# Designing a minibinder against a Microvirga DNA polymerase

A tryptophan stands out in this site on a DNA-directed DNA polymerase from Microvirga. It lies in a stretch of strand near the end of the target sequence, where the starting 72-residue minibinder pairs backbone to backbone while also covering a neighboring patch of helices and loops.

Target, possibly one domain of the protein: MPASDPQNQTVERFWIADTETTGLSVEDGDRIIELGAVEVVNRVRTGRTFHSYINPEGRRISYGSFEAHGIHDTVVQDAPLFGEVYPRFCRMVGDAPLVIHNAPFDVGFINDACRRDGLPPLPNPIINSIDTASLIWPGRTVNLDAVAGRLGLFDPERAKKHDAIRDCTLLADVWIRMLALRENPQSQNDLFAGPQPSNMTSPAVAVRGWSTKLL

Starting binder: QKWLPVDVVFPLDDLNNPGAILKVTIEGKNYDATLLQAKIEDGKVYILAEAEIDGKLKTLFIEFDVKDIEVV

Modelled complex:
Amino acid sequence: MPASDPQNQTVERFWIADTETTGLSVEDGDRIIELGAVEVVNRVRTGRTFHSYINPEGRRISYGSFEAHGIHDTVVQDAPLFGEVYPRFCRMVGDAPLVIHNAPFDVGFINDACRRDGLPPLPNPIINSIDTASLIWPGRTVNLDAVAGRLGLFDPERAKKHDAIRDCTLLADVWIRMLALRENPQSQNDLFAGPQPSNMTSPAVAVRGWSTKLL
Amino acid sequence: QKWLPVDVVFPLDDLNNPGAILKVTIEGKNYDATLLQAKIEDGKVYILAEAEIDGKLKTLFIEFDVKDIEVV
Repeated sequence: MPASDPQNQTVERFWIADTETTGLSVEDGDRIIELGAVEVVNRVRTGRTFHSYINPEGRRISYGSFEAHGIHDTVVQDAPLFGEVYPRFCRMVGDAPLVIHNAPFDVGFINDACRRDGLPPLPNPIINSIDTASLIWPGRTVNLDAVAGRLGLFDPERAKKHDAIRDCTLLADVWIRMLALRENPQSQNDLFAGPQPSNMTSPAVAVRGWSTKLL
Repeated sequence: QKWLPVDVVFPLDDLNNPGAILKVTIEGKNYDATLLQAKIEDGKVYILAEAEIDGKLKTLFIEFDVKDIEVV
């Protein structure tokens, strides 16, 4: 092979994105109300981020959605309109692939909002990180917290309070780790060995009368 | 809707052993939950585990105070 130029490296750039909505169904008139994103370049978070709430133009947030993300109608009623937010998002992310956990949901809401404003749909390549997680852990739960837990990245504060940039930051770190696992499957075996026999008898302990969340 | 009382029984050292089986009781029913990760921060213990509940695989987020742990 010819001698390599030291600059012969491929730049790998992703934007990690997440949305919140008034409800679960574009068909029922639900709307996007929050868009967050963080940049990853060559497997490192750069610190560049995007965040905005989005005015749902009179659509009320369903109780179920409020329980999931904690955003009140009062937070978004005076937020900028989608047509003001989306061009800023597009300028920030450029043509980078977007990595989204359960991407068809988020992309569906973004593209519906684009259609309502007479704009073309998102042109970016879309990567559904659930698909990547399902290849690494077939048959297991693949919600973001479960994947993060398997990688030693679980963030209990995320489970308590919604924060779009914290959520995107966690997914960015998960994505970086999943890319490394895809490239080196032996590392995957080290992380996901089955139950380990205890070499010592430790006291059994119990906790009684406390609460949990079912995810 | 999201918070239920639970009882958890585990060998103390297994919080450092992903894949360990925790004994979890929710609403009088007993489950074996596979530990994904545990963290101890600011006097609280956070457990992320996976269990089959009603024929479906679910992720459990469990929180308790360190002071509430009892040797059994």

All structures and outcomes here are computed rather than measured, so real binding may differ. Each variant mutates the reference, the best binder so far, which changes only when a variant outperforms it.

Variant 1. What happens on changing tryptophan 3 to glutamine in a loop and leucine 60 to arginine in strand 5? Prediction: the variant scores about level with the reference. Position 3 trades target Ser211, Thr212 and Lys213 for Trp210, while position 60 moves from target Leu214 to Lys213. The new packing may offset the old. Neither mutation is kept.

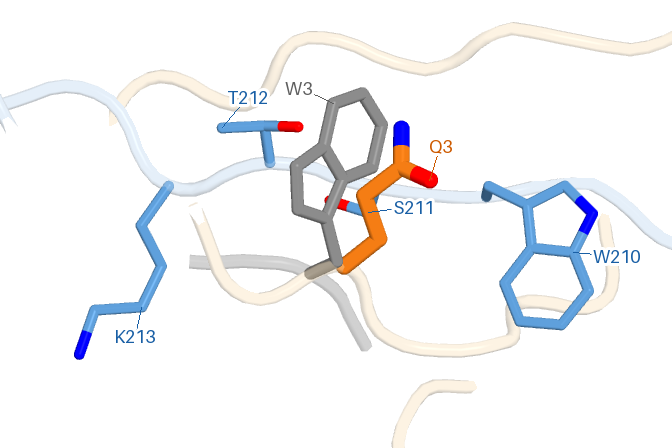
Tryptophan 3 to glutamine beside target Trp210 through Lys213, with the old side chain gray, the new orange and the target blue. These views use one predicted model apiece and draw its polar contacts as dashes; a bond that most other predictions lack is treated as absent in the text.

Variant 2. What about isoleucine 26 to alanine in strand 2 with lysine 58 to serine in strand 5? Prediction: this pair scores above the reference and replaces it. Both original side chains only graze the target; Ala26 has no lasting contact and Ser58 stays marginal. Any benefit seems indirect, perhaps through new packing elsewhere, such as binder Val6 against target Ser211.

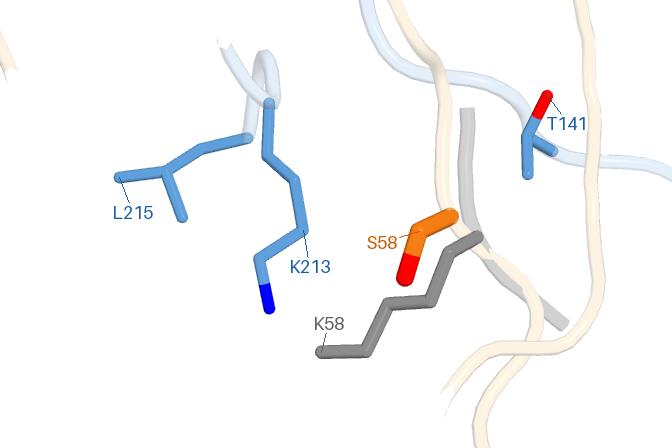
Lysine 58 to serine, with target Thr141, Lys213 and Leu215.

Variant 3. How does isoleucine 53 to glutamate in strand 4 fare with glutamate 70 to phenylalanine in a loop? Prediction: roughly a tie, so the reference stands. Glu53 replaces packing against target Lys213 with a salt bridge, and Phe70 adds packing to its backbone hydrogen bond with target Ala206. These plausible contacts bring no evident net gain.

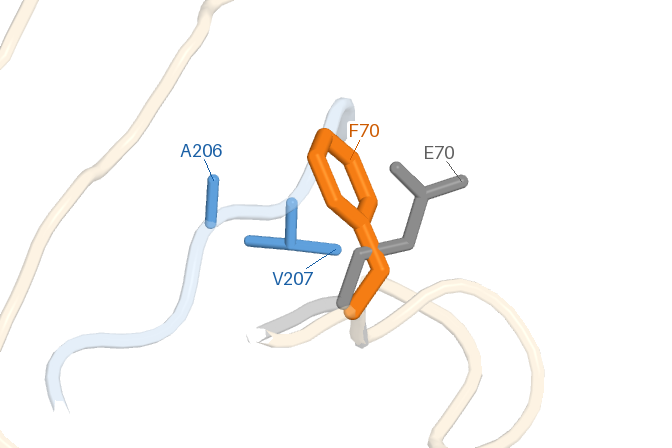
Glutamate 70 to phenylalanine, with target Ala206 and Val207.

Variant 4. What follows from valine 8 to alanine in strand 1 and isoleucine 62 to methionine in strand 5? Prediction: the variant outperforms the reference in silico, and both mutations carry forward. Ala8 keeps its backbone bond to target Val207 but stops packing there, while binder Phe10 gains that contact. Flexible Met62 settles against target Ser211, which branched isoleucine only brushed. Either change could be responsible.

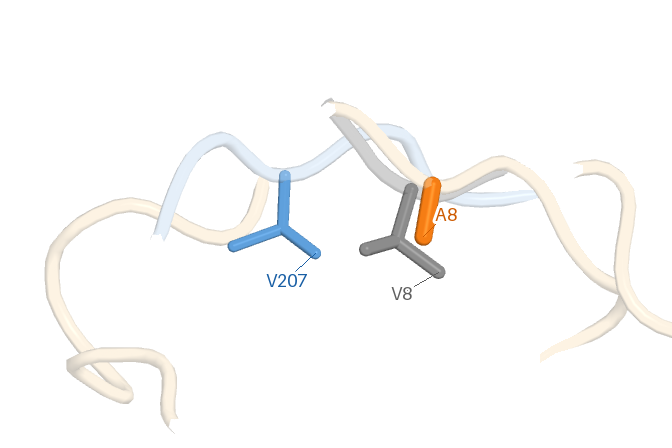
Valine 8 to alanine, with target Val207.

Variant 5. What comes of lysine 2 to glutamine and glutamate 70 to lysine, both in loops, plus leucine 4 to lysine in strand 1? Prediction: essentially no change, and none is adopted. Positions 2, 4 and 70 retain their hydrogen bonds to target Thr212, Ser211 and Ala206, respectively. These use the binder's backbone, which may explain the tolerance.

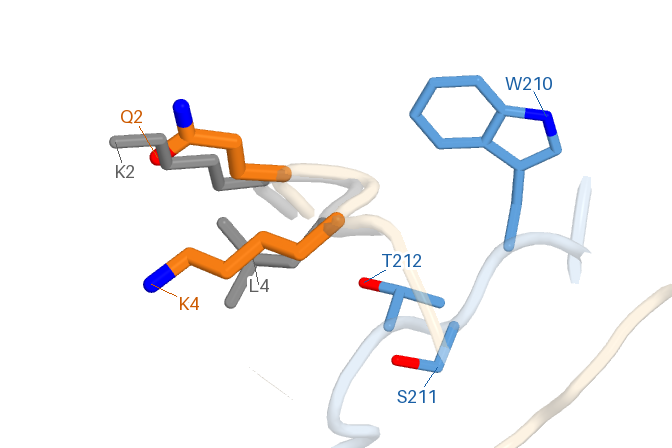
Leucine 4 to lysine and lysine 2 to glutamine, with target Trp210, Ser211 and Thr212.

Variant 6. And if lysine 2 to glutamine accompanies glutamine 37 to asparagine in strand 3? Prediction: the pair scores below the reference. Gln37 hydrogen bonds to the backbone of target Leu153 and Phe154; the shorter asparagine bonds to Gly149 instead. Lost reach is a plausible cause, though position 2 also loses its bond to target Thr212.

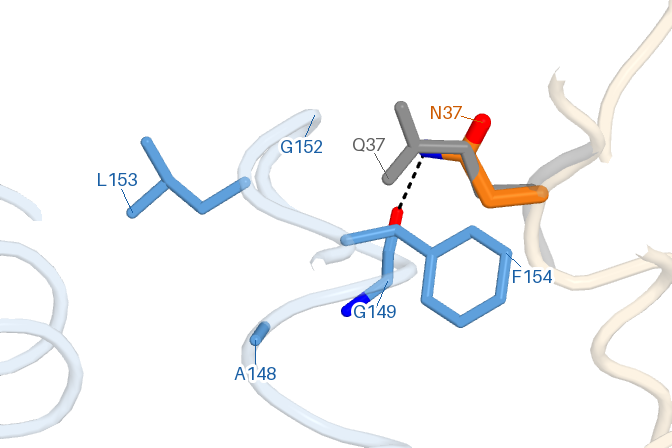
Glutamine 37 to asparagine, with target Gly149, Leu153 and Phe154.

Variant 7. What do glutamate 50 to tryptophan in strand 4 and isoleucine 69 to tyrosine in a loop bring? Prediction: the variant scores far below the reference. Its placement is too uncertain to assign new contacts. Tryptophan cannot reproduce Glu50's salt bridges to target Arg140 and Arg150, and tyrosine may crowd target Val205 and Val207, where Ile69 rests. Either could contribute.

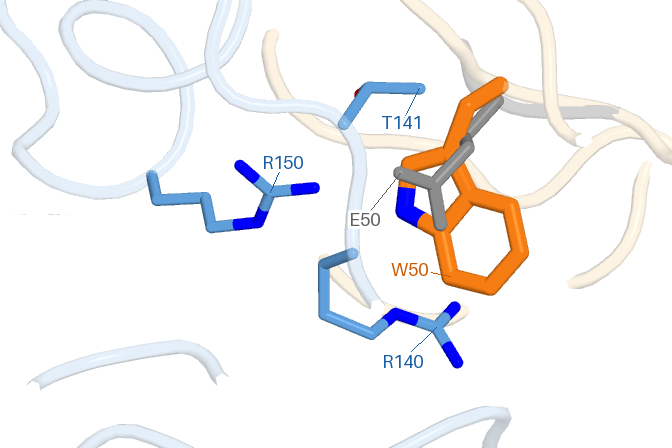
Glutamate 50 to tryptophan, overlaid on the earlier design's pose, with target Arg140, Thr141 and Arg150.

Variant 8. How do leucine 4 to lysine and glutamate 70 to lysine fare alongside valine 45 to leucine in strand 4? Prediction: together they outperform the reference in silico, and all are kept. The lysines preserve backbone pairing, and binder Gln1 gains a bond to target Glu67. Comparison with variant 5 points to adding Leu45 or retaining Lys2. Position 45 has no stable target contact before or after, so its role is unclear.

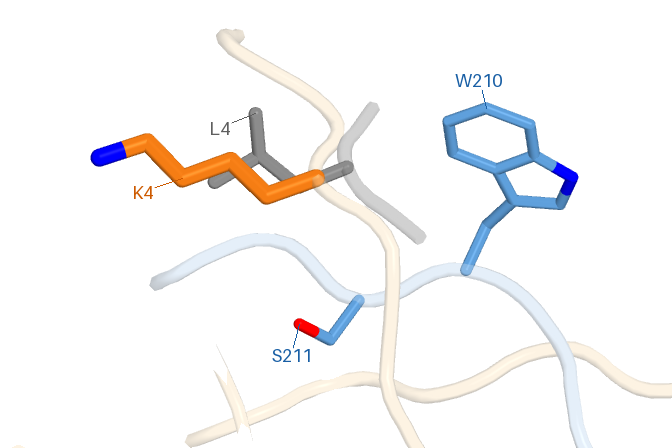
Leucine 4 to lysine, with target Trp210 and Ser211.

Variant 9. What results from glutamine 37 to asparagine with methionine 62 to proline? Prediction: this variant underperforms by a wide margin in silico. Asn37 again gives up the bonds to target Leu153 and Phe154, and position 62 shifts from target Ser211 to Trp210. Proline lacks a backbone amide hydrogen and may distort strand 5.

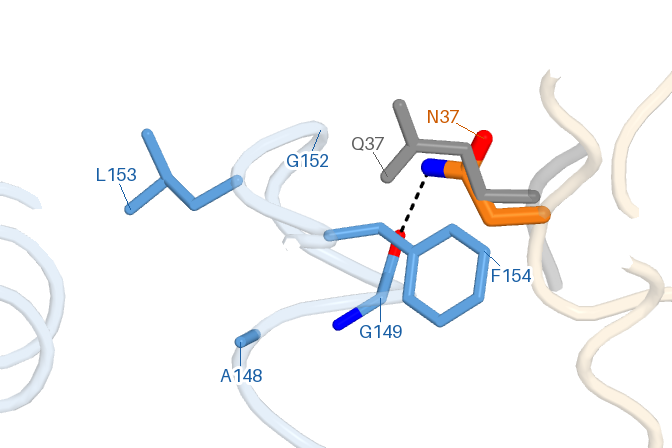
Glutamine 37 to asparagine beside target Gly149, Gly152 and Phe154.

Variant 10. Where do leucine 12 to alanine in the helix and leucine 35 to proline in strand 3 leave the design? Prediction: it scores below the reference. Ala12 holds the backbone bond to target Pro203 but loses hydrophobic packing against Val205. Neither residue at position 35 steadily touches the target, though proline could disturb the binder's sheet.

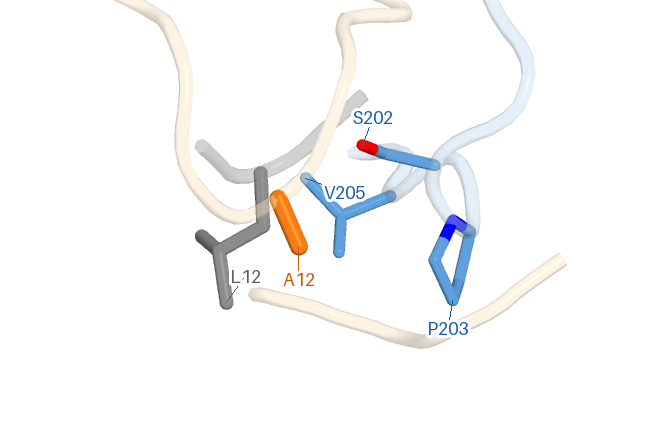
Leucine 12 to alanine, with target Ser202, Pro203 and Val205.

Variant 11. What if aspartate 14 to glutamate in the helix and isoleucine 21 to lysine in strand 2 join glutamine 37 to asparagine? Prediction: the trio scores far below the reference. Glu14 loses aspartate's hydrogen bond to target Asn199, Lys21 abandons target Pro195 and Ser198, and Asn37 again bonds to target Gly149. Loosening the hold on separate target loops may compound the cost.

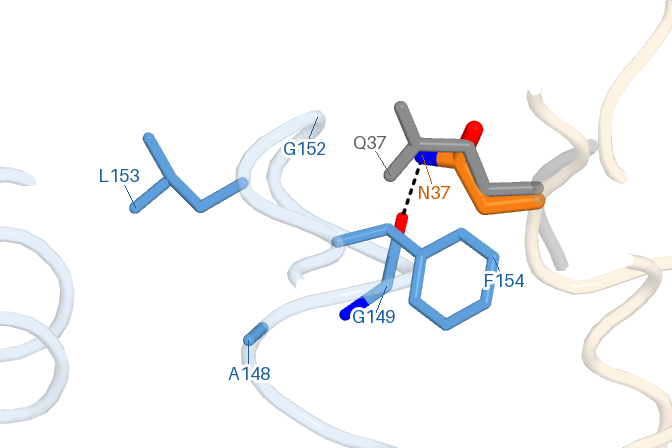
Glutamine 37 to asparagine near target Gly149, Leu153 and Phe154.

Variant 12. How about valine 6 to leucine in strand 1 with tyrosine 46 to methionine in strand 4? Prediction: in silico, the pair underperforms heavily. Leu6 stays bonded to target Gly209 but no longer packs against it, while Met46, like tyrosine, touches target Pro156. Binder Gln1 and Lys2 lose contacts with target Thr212. These modest changes do not readily explain so large a drop.

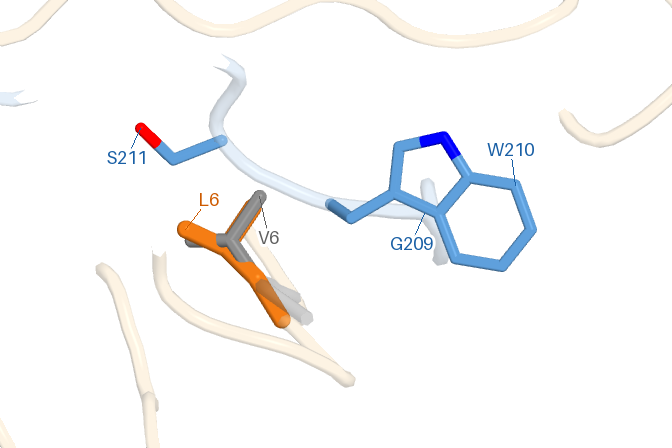
Valine 6 to leucine, with target Gly209, Trp210 and Ser211.

Variant 13. What is the effect of alanine 8 to valine, methionine 62 to proline and lysine 70 to glutamate? Prediction: the combination scores far below the reference. Val8 and Glu70 restore starting residues and keep their backbone bonds, whereas Pro62 only skims target Trp210 and Ser211. Proline, shared with variant 9, is the likeliest cause, though it is not tested alone.

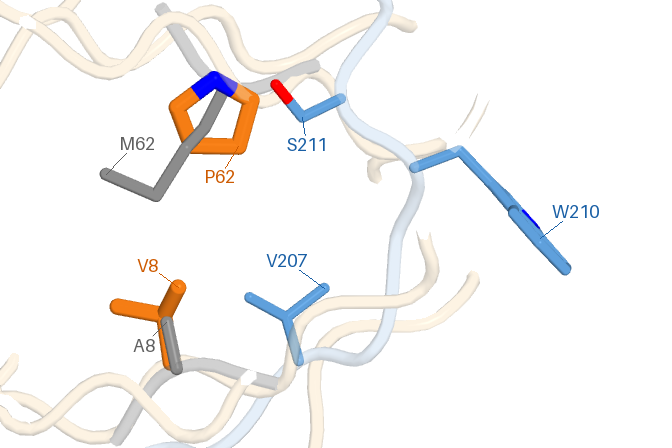
Alanine 8 to valine and methionine 62 to proline, with target Val207, Trp210 and Ser211.

Variant 14. And methionine 62 to leucine with lysine 70 to glutamate? Prediction: the variant underperforms in silico. Position 62 moves from target Ser211 to Thr212, while Glu70 stays paired with target Ala206. The drop is smaller than in the Pro62 variants, consistent with leucine preserving the strand, but either its shape or the charge reversal could carry the cost.

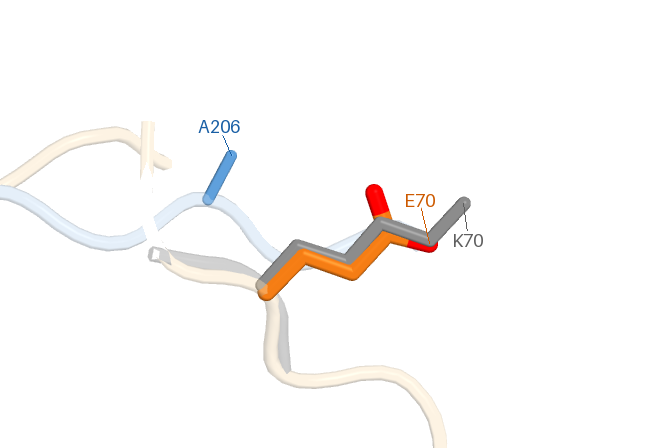
Lysine 70 to glutamate, with target Ala206.

Variant 15. What happens with aspartate 7 to glycine in strand 1 and phenylalanine 64 to serine in strand 5? Prediction: the result scores far below the reference. Gly7 forfeits the salt bridge to target Arg208. Ser64 bonds to that arginine's backbone and touches target Trp210, but loses phenylalanine's packing across Val207 through Gly209. The new contacts apparently cannot repay those losses.

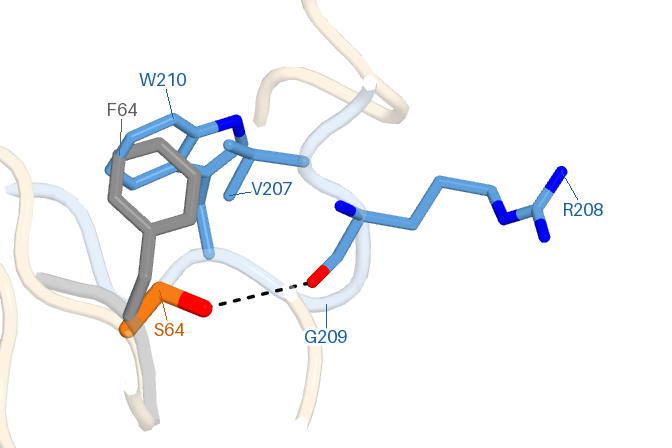
Phenylalanine 64 to serine, with target Val207 through Trp210.

The best design overall is variant 8, which also carries the mutations of variants 2 and 4. It scores far above the start, and its interface is predicted with confidence.

Final binder: QKWKPVDAVFPLDDLNNPGAILKVTAEGKNYDATLLQAKIEDGKLYILAEAEIDGKLSTLFMEFDVKDIKVV

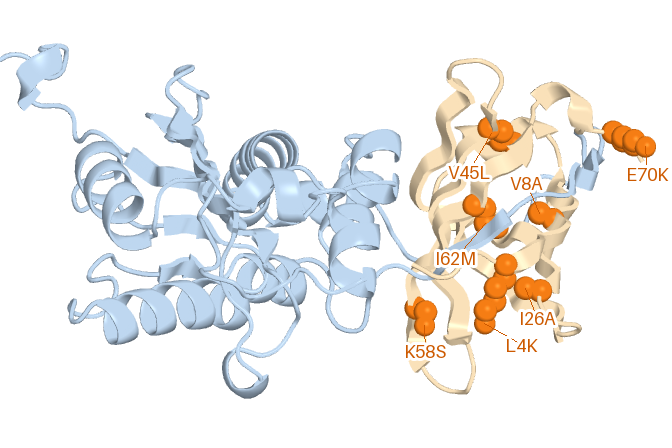
The final complex, with the target pale blue, the binder pale orange and side chains that differ from the start as orange spheres.

What, then, does this target want? The predictions favor backbone pairing along its strands from Ala204 to Thr212, supplied by binder strands 1 and 5 and the closing loop. Hydrophobic binder residues Phe10, Leu12, Phe64 and Ile69 cover the target's Val205 and Val207 patch. The preferred design combines small Ala8 with flexible Met62 and retains Val6 and Tyr46, while positions 4 and 70 keep their backbone bonds with varied side chains.

The favored polar contacts match charge and reach: binder Glu50 meets target Arg140 and Arg150, binder Asp7 meets target Arg208, and binder Gln37 reaches the backbone of target Leu153 and Phe154. Binder Asp14 and Ile21 hold the target loop around Ser198. Although combined mutations leave individual blame uncertain, the predictions favor avoiding proline at strand positions 35 and 62, shorter side chains at 7, 12, 37 and 64, and bulky aromatics at 50 and 69.